Interviewer: The target is a bacterial DUF86 domain-containing protein, or possibly one domain of it: MRDYKLYLSDILESAKKILDYTKNITYDEFMLDSKTIDAVVRNLEIIGEAANKIPEKITALYPEIPWRSMIGMRNLLVHEYFGVSIKIIWETIKRDIPDLIKKIENINL

The starting design is an 87-residue minibinder: MKVPFKSEEEREKVIRDFRDHISAMAFVVEHLRDAKERDDPESYEFYLSLVKKFLEYLKEQAEKYEELREEYEKAYVDLAEALREIQ

Folding the sequences together gives this model.
């Protein structure tokens, strides 16, 4: 049985992979790189699935972590509601992922 | 008109789908807020149009399934408050 800290480690690892895959590329380059897009989406799915597995009594201890946002993000991207676009994936990479890493690393410190 | 569920399994799937749409809409609202804060009207209009599509879907489901009406009304109020704050 996985400890909730293992799920947090999965989230952090996947978030760091997203930044690594997309460092030093522009939005225009990202839009044309279907392999990198697929890798990013896969890791966003992992993040949301791991967040969804953490019990509420644990998430209540860390209200600064955007649990609902991670789950909503995964639901949007996996289901591709209303033709989800590369634009929202890119903005998620630039806005949400760095903030998430910072917040999870603060728990470990 | 009330539409009865064919089974408990179908009921659970419909409710889960409804709530998944709510959570996805909430995520888009956060991007709408960010677009407003950075004064990006093109992105703002894009995200607003997506929020409207989510709301239309949720309304249709709540009209079809009476059990969803209360949760729809709460989601609508929460959305309206968020949109007012963003403006």
């Amino acid at each position: 049985m996985r400890d909730y800290k293992l799920y947090l480690s999965d989230i952090l690892e996947s978030a760091k992979k997203i930044l690594d895959y997309t460092k030093n590329i522009t939005y225009d380059e990202f839009m044309l790189d279907s392999k990198t897009i697929d890798a990013v989406v896969r890791n966003l799915e992992i993040i949301g699935e791991a967040a969804n597995k953490i019990p509420e009594k644990i998430t209540a201890l860390y209200p600064e972590i955007p649990w609902r946002s991670m789950i909503g993000m995964r639901n949007l991207l996996v289901h591709e509601y209303f033709g989800v676009s590369i634009k929202i994936i890119w903005e998620t990479i630039k806005r949400d992922i760095p903030d998430l890493i910072k917040k999870i690393e603060n728990i470990n410190l | 008109m009330k539409v009865p569920f064919k089974s408990e399994e179908e009921r659970e799937k419909v409710i889960r789908d409804f709530r998944d749409h709510i959570s996805a809409m909430a995520f888009v609202v956060e991007h709408l807020r960010d677009a407003k804060e950075r004064d990006d009207p093109e992105s703002y209009e894009f995200y607003l149009s997506l929020v409207k599509k989510f709301l239309e879907y949720l309304k249709e489901q709540a009209e079809k399934y009476e059990e969803l009406r209360e949760e729809y009304e709460k989601a609508y109020v929460d959305l309206a408050e968020a949109l007012r704050e963003i403006q």

Where do they meet?

Designer: On a mostly helical surface spanning target residues R68 to D96. The binder's first helix lays A24 against the target's N75 and L76, and F27 against S69, G72, M73 and L76. Its second helix reaches Y81, F82, K87 and I88. All structures and outcomes here are predictions, with no experimental affinity data behind them.

Interviewer: Take H21V with A24S. Binder H21 touches target Y81, while A24 touches N75, L76 and Y81. Are these swaps likely to reinforce the interaction?

Designer: No, they likely undermine it badly, and the mutant has no reliable pose. Losing the histidine ring or putting a hydroxyl against L76 could be responsible. The start remains the working design.

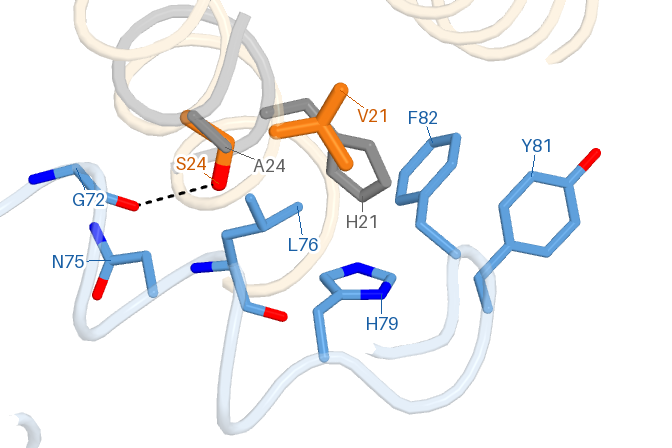
H21V and A24S near target N75, L76 and Y81, with old side chains gray, new ones orange and target residues blue. The close-ups each come from a single predicted structure, whose polar contacts are dashed; some don't hold up in repeat predictions, and the text doesn't count them.

Interviewer: Consider A26E with F54Y. Binder A26 has no stable contact, and F54 lies against target L76, Y81 and F82. Any predicted binding penalty?

Designer: None; it's a bonus, and this becomes the working design. E26 forms a salt bridge with target R68, and Y54 rests on L76 and E80. Binder H21 shifts from Y81 to H79, and E30 gains a hydrogen bond to S69. The new charge pair may help, though the swaps share the credit.

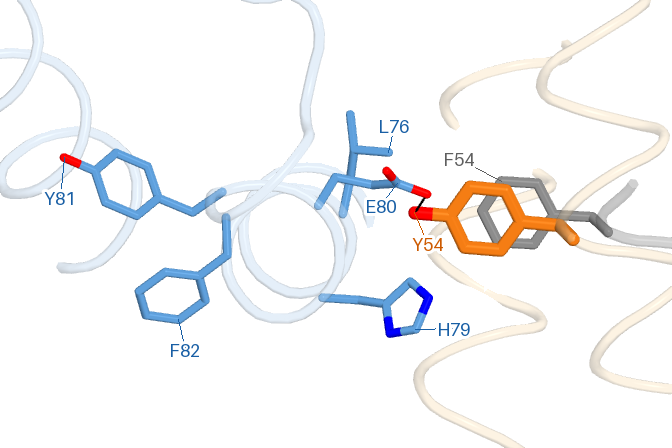
F54Y beside target L76, E80, Y81 and F82.

Interviewer: Now A24H with F27S. Binder A24 sits on target N75 and L76, and F27 spans S69, G72, M73, L76, I88 and T92. Is predicted affinity enhanced?

Designer: No, greatly diminished, with no dependable pose. Histidine may crowd alanine's tight space, while serine probably leaves the ring's broad footprint empty.

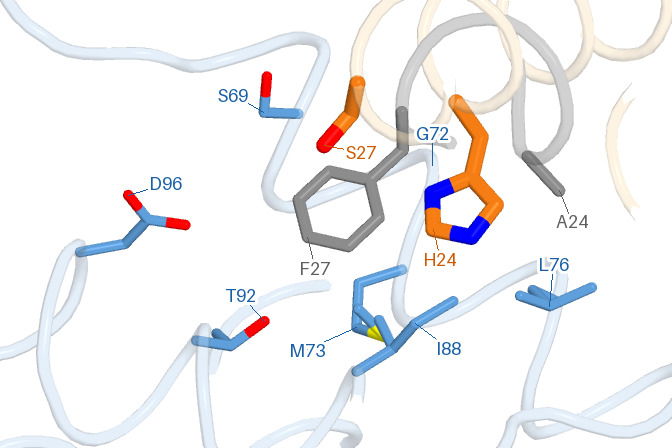
A24H and F27S near target G72, M73, L76 and I88.

Interviewer: In S23H with Y54M, binder S23 starts hydrogen-bonded to target N75, and Y54 against L76 and E80. Where does this mutant stand in predicted binding?

Designer: Far behind the working design. H23 turns to touch and hydrogen-bond with R68, and M54 only grazes L76. Giving up serine's N75 bond or the aromatic cover on L76 may outweigh the new contact.

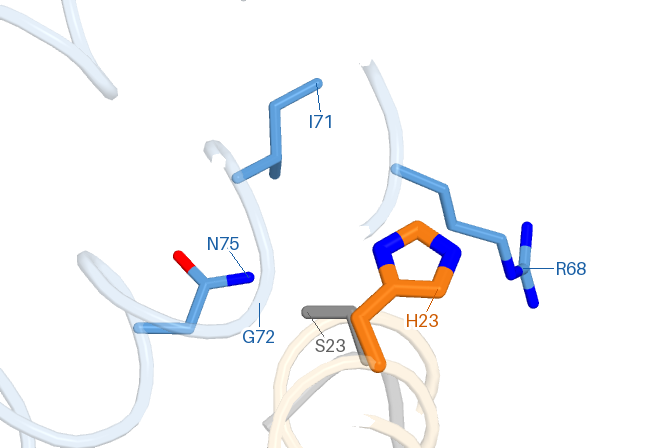
S23H near target R68 and N75.

Interviewer: Binder E26 and R38 form salt bridges with target R68 and E91, respectively. Predict the consequence of E26Q with R38E.

Designer: Probably much weaker engagement, and no trustworthy pose emerges. Glutamine lacks the charge to pair with R68, and glutamate would face a like charge at E91. Either could explain it.

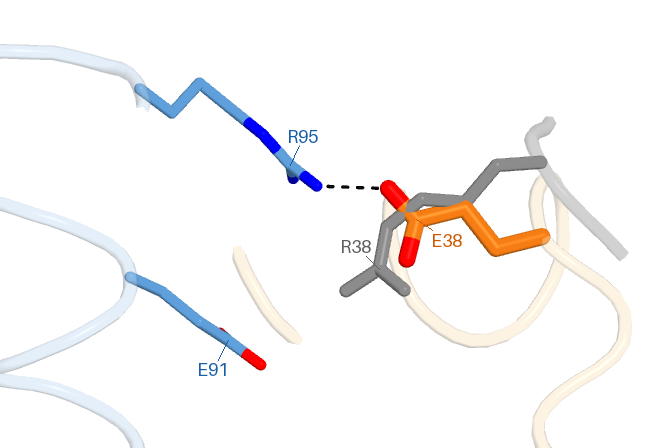
R38E near target E91 and R95.

Interviewer: Binder D20 touches and hydrogen-bonds with target N75, and H21 leans on H79. Is D20N with H21T expected to undermine the working design's binding?

Designer: Yes, it undermines it. N20 keeps the N75 contacts and T21 adds a hydrogen bond to H79, but binder F27 loses L76. That lost packing may matter, as may removing a negative charge near target R74.

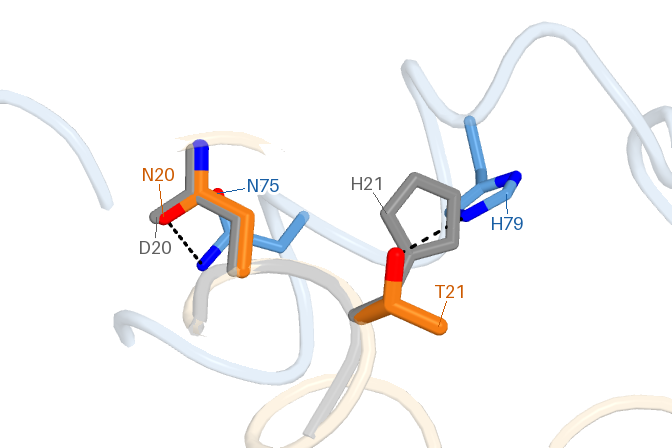
D20N and H21T beside target N75 and H79.

Interviewer: With binder D20 on target N75 and D34 against R95, is D20E with D34W likely to reinforce the interaction?

Designer: Yes, likely reinforced, so both enter the working design. E20 still touches N75, makes a salt bridge with R74, and touches and hydrogen-bonds with H79. W34 covers E91 and R95. Glutamate's extra reach and a ring lying over long charged side chains are both plausible contributors.

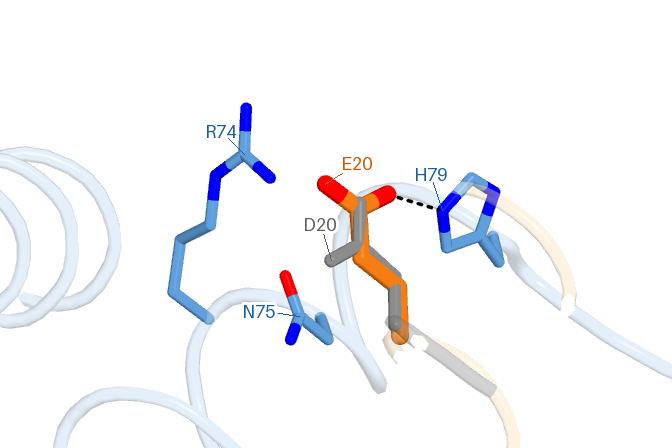
D20E among target R74, N75 and H79.

Interviewer: Binder W34 covers target E91 and R95, and K53 touches F82. Any predicted penalty from W34H with K53E?

Designer: Yes, a penalty. H34 touches and hydrogen-bonds with R95 but leaves E91, and E53 has no lasting contact. Binder V28 also loses L76, and E30 loses a salt bridge with R95. Reduced packing at either swapped position may be the cost.

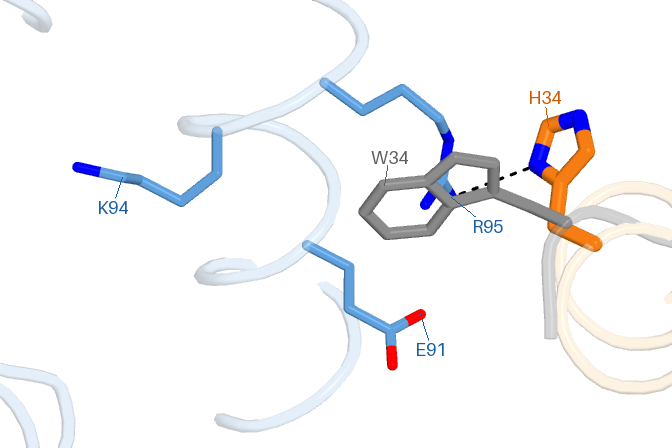
W34H near target E91 and R95.

Interviewer: Then W34Y with F46E, replacing the binder's tryptophan on target E91 and R95 and its phenylalanine on S85 and K87. Is affinity expected to be enhanced?

Designer: Yes, enhanced, making this the working design. Y34 keeps both contacts, E46 hydrogen-bonds to S85, and binder H31 gains hydrogen bonds to E91 and T92, although F27 loses I88 and T92. Tyrosine seems large enough, and an acid may suit the surroundings of K87, but their effects aren't separated.

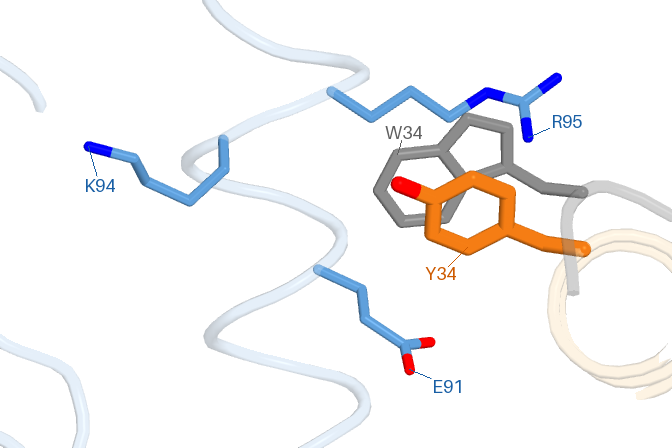
W34Y near target E91 and R95.

Interviewer: Binder F27 now rests on target S69, G72, M73 and L76, while Y57 has no regular partner. Where do the predictions place F27Y with Y57W?

Designer: Level with the working design, which stays. Y27 hydrogen-bonds to T92 and D96 and touches I88, but leaves L76. W57 reaches F82, and binder H31 switches its T92 bond to D96. The gains and losses may cancel.

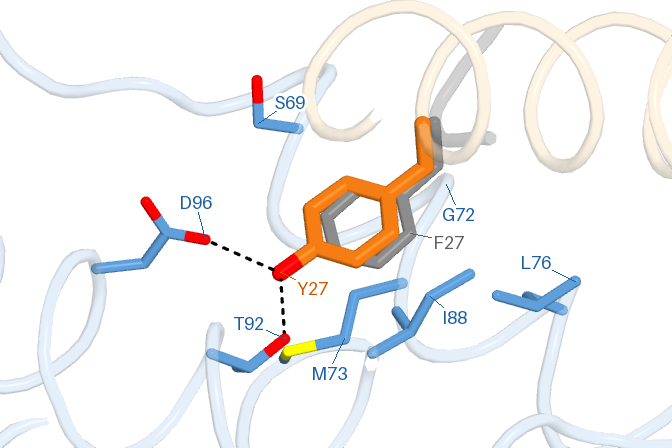
F27Y among target M73, L76, I88, T92 and D96.

Interviewer: Binder A24 touches target N75 and L76, while E67, in the third helix, makes no consistent contact. Predict the effect of A24G with E67A.

Designer: Probably weaker engagement. G24 only brushes G72, N75 and L76, and A67 remains uninvolved. Binder D40 also loses a salt bridge with K87. I suspect glycine, which removes a packing methyl group and tends to destabilize helices.

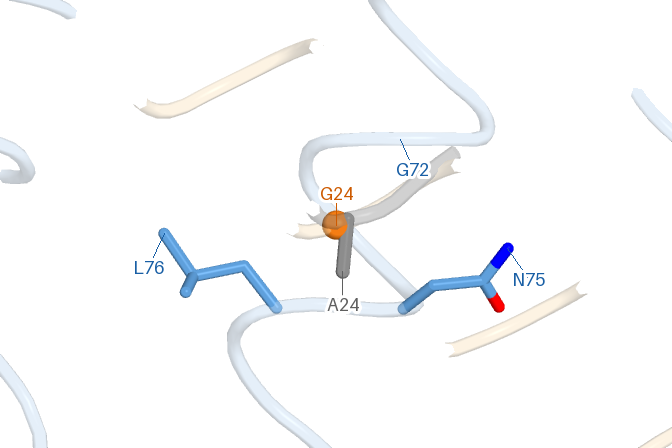
A24G beside target G72, N75 and L76.

Interviewer: Pair F27Y with H31K. Binder F27 occupies its patch around target M73 and L76; H31 touches I88 and E91 and hydrogen-bonds to E91 and T92. Does this undermine predicted binding?

Designer: No, it keeps pace, without displacing the working design. Y27 again trades L76 for bonds to T92 and D96. K31 keeps I88 and forms a salt bridge with D96, but gives up E91 and T92. This looks like an even exchange.

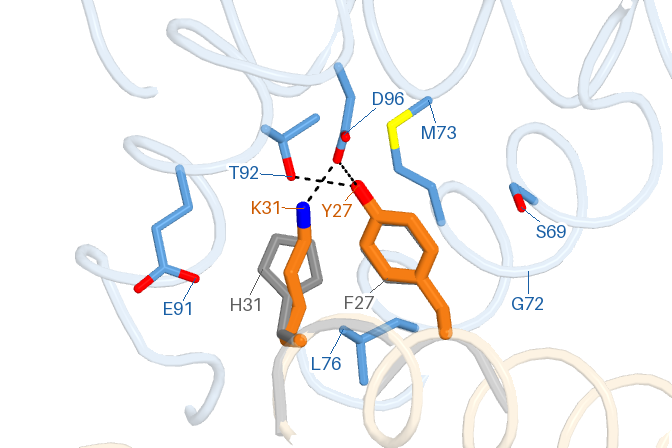
F27Y and H31K near target L76, E91, T92 and D96.

Interviewer: What about R16K with F27Y? Binder R16 has no steady partner, and F27 lies on target S69, G72, M73 and L76. Is the interaction likely to be reinforced?

Designer: No, likely left as is. K16 finds no partner either, and Y27 bonds to T92 and D96 while losing L76. Binder H31 loses its T92 bond, so the hydroxyl may largely take over a role already filled.

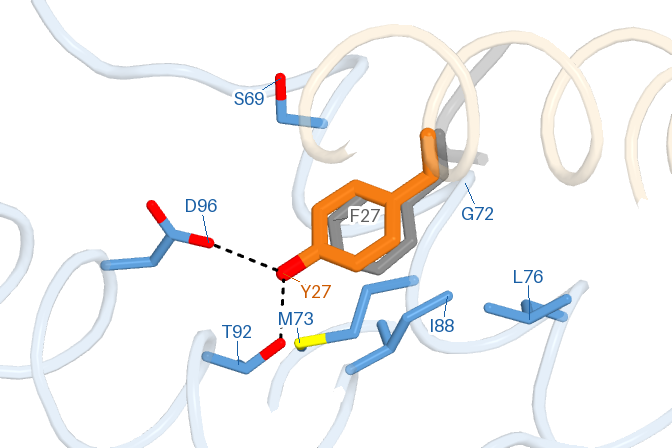
F27Y near target L76, T92 and D96.

Interviewer: Combine A24G and H31K, where binder A24 contacts target N75 and L76, and H31 contacts I88, E91 and T92. Any penalty in the predictions?

Designer: Yes, a penalty. G24 again makes only glancing contact, while K31 touches I88, hydrogen-bonds to T92 and pairs with D96. Since H31K is tolerated alongside F27Y and both A24G mutants fall behind, glycine is the likelier cause.

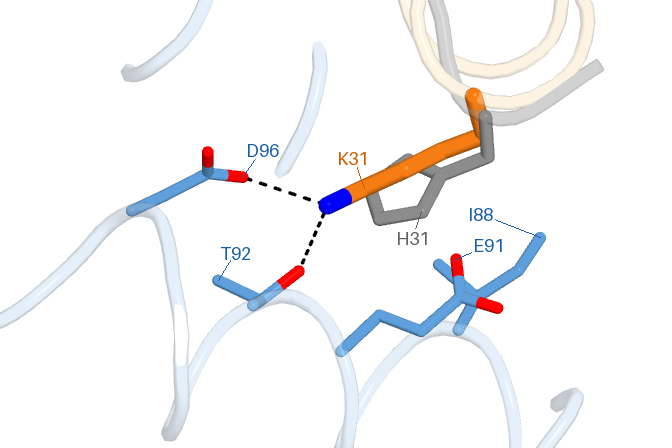
H31K among target I88, E91, T92 and D96.

Interviewer: Binder S23 hydrogen-bonds to target N75, and L50 just grazes L76. Does S23Q with L50A show enhanced predicted affinity?

Designer: No, diminished. Q23 keeps the N75 bond, A50 loses steady contact, and binder H31 comes off I88 and E91 while bonding to D96. Leucine may help support the binder's helices, but the swapped residues' own contacts don't explain the drop.

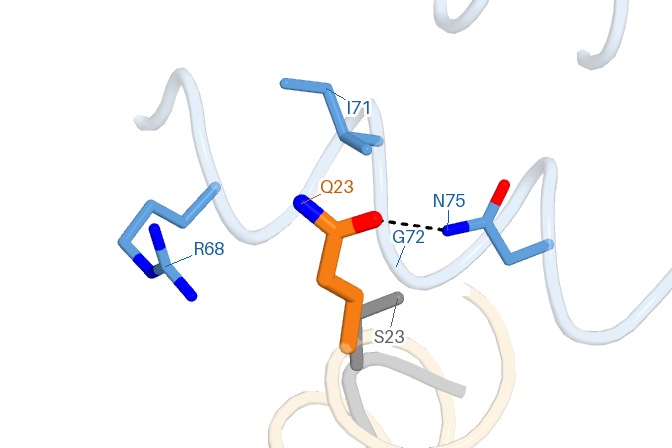
S23Q near target R68 and N75.

Interviewer: Take F27Y with E67A, changing the binder's ring on target S69, G72, M73 and L76 and a glutamate with no steady contact. Where does predicted binding stand?

Designer: Level with the working design, so neither swap is kept. Y27 bonds to T92 and D96 and touches I88 instead of L76, and A67 stays uninvolved. E67A appears harmless here, further implicating glycine in the A24G with E67A mutant.

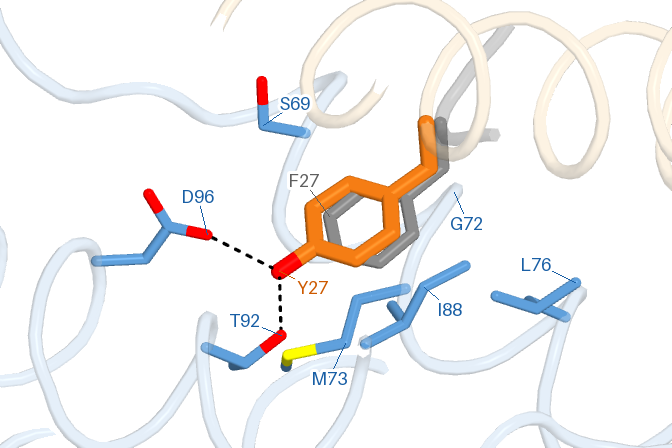
F27Y among target L76, I88, T92 and D96.

Interviewer: Which design comes out best overall?

Designer: The one carrying D20E, A26E, D34Y, F46E and F54Y. It is predicted to bind far better than the start, with a confidently modelled interface: MKVPFKSEEEREKVIRDFREHISAMEFVVEHLRYAKERDDPESYEEYLSLVKKYLEYLKEQAEKYEELREEYEKAYVDLAEALREIQ

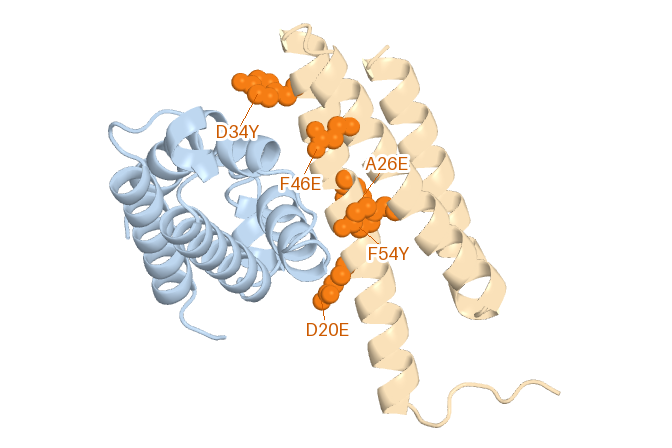
The whole final complex, with the target pale blue, the binder pale orange and side chains that differ from the start as orange spheres.

Interviewer: What does this target want from a binder?

Designer: The predictions favor a close-packed center on the binder's first helix: alanine at 24 against target N75 and L76, and an aromatic ring at 27 over G72 and M73, where phenylalanine and tyrosine perform alike. Binder V28 and Y54 add cover on L76, and Y47 lies on I88 and E91.

Around that center, they favor complementary polar groups: glutamates at binder 20 and 26 for target R74 and R68, arginine at 38 for E91, and glutamate at 46 by S85. Serine at 23 bonds to N75, and histidine at 21 rests on H79. Position 31 takes histidine, or apparently lysine, near I88 and T92, while 34 suits a large aromatic over E91 and R95.

Mutants that replace A24, shrink F27 to serine, swap Y54 for methionine or disrupt the charge pairs at 26 and 38 all fare worse, so those changes look best avoided, though paired swaps leave individual blame uncertain. Extra hydrogen bonds bring no reliable predicted gain when they come with lost packing on L76.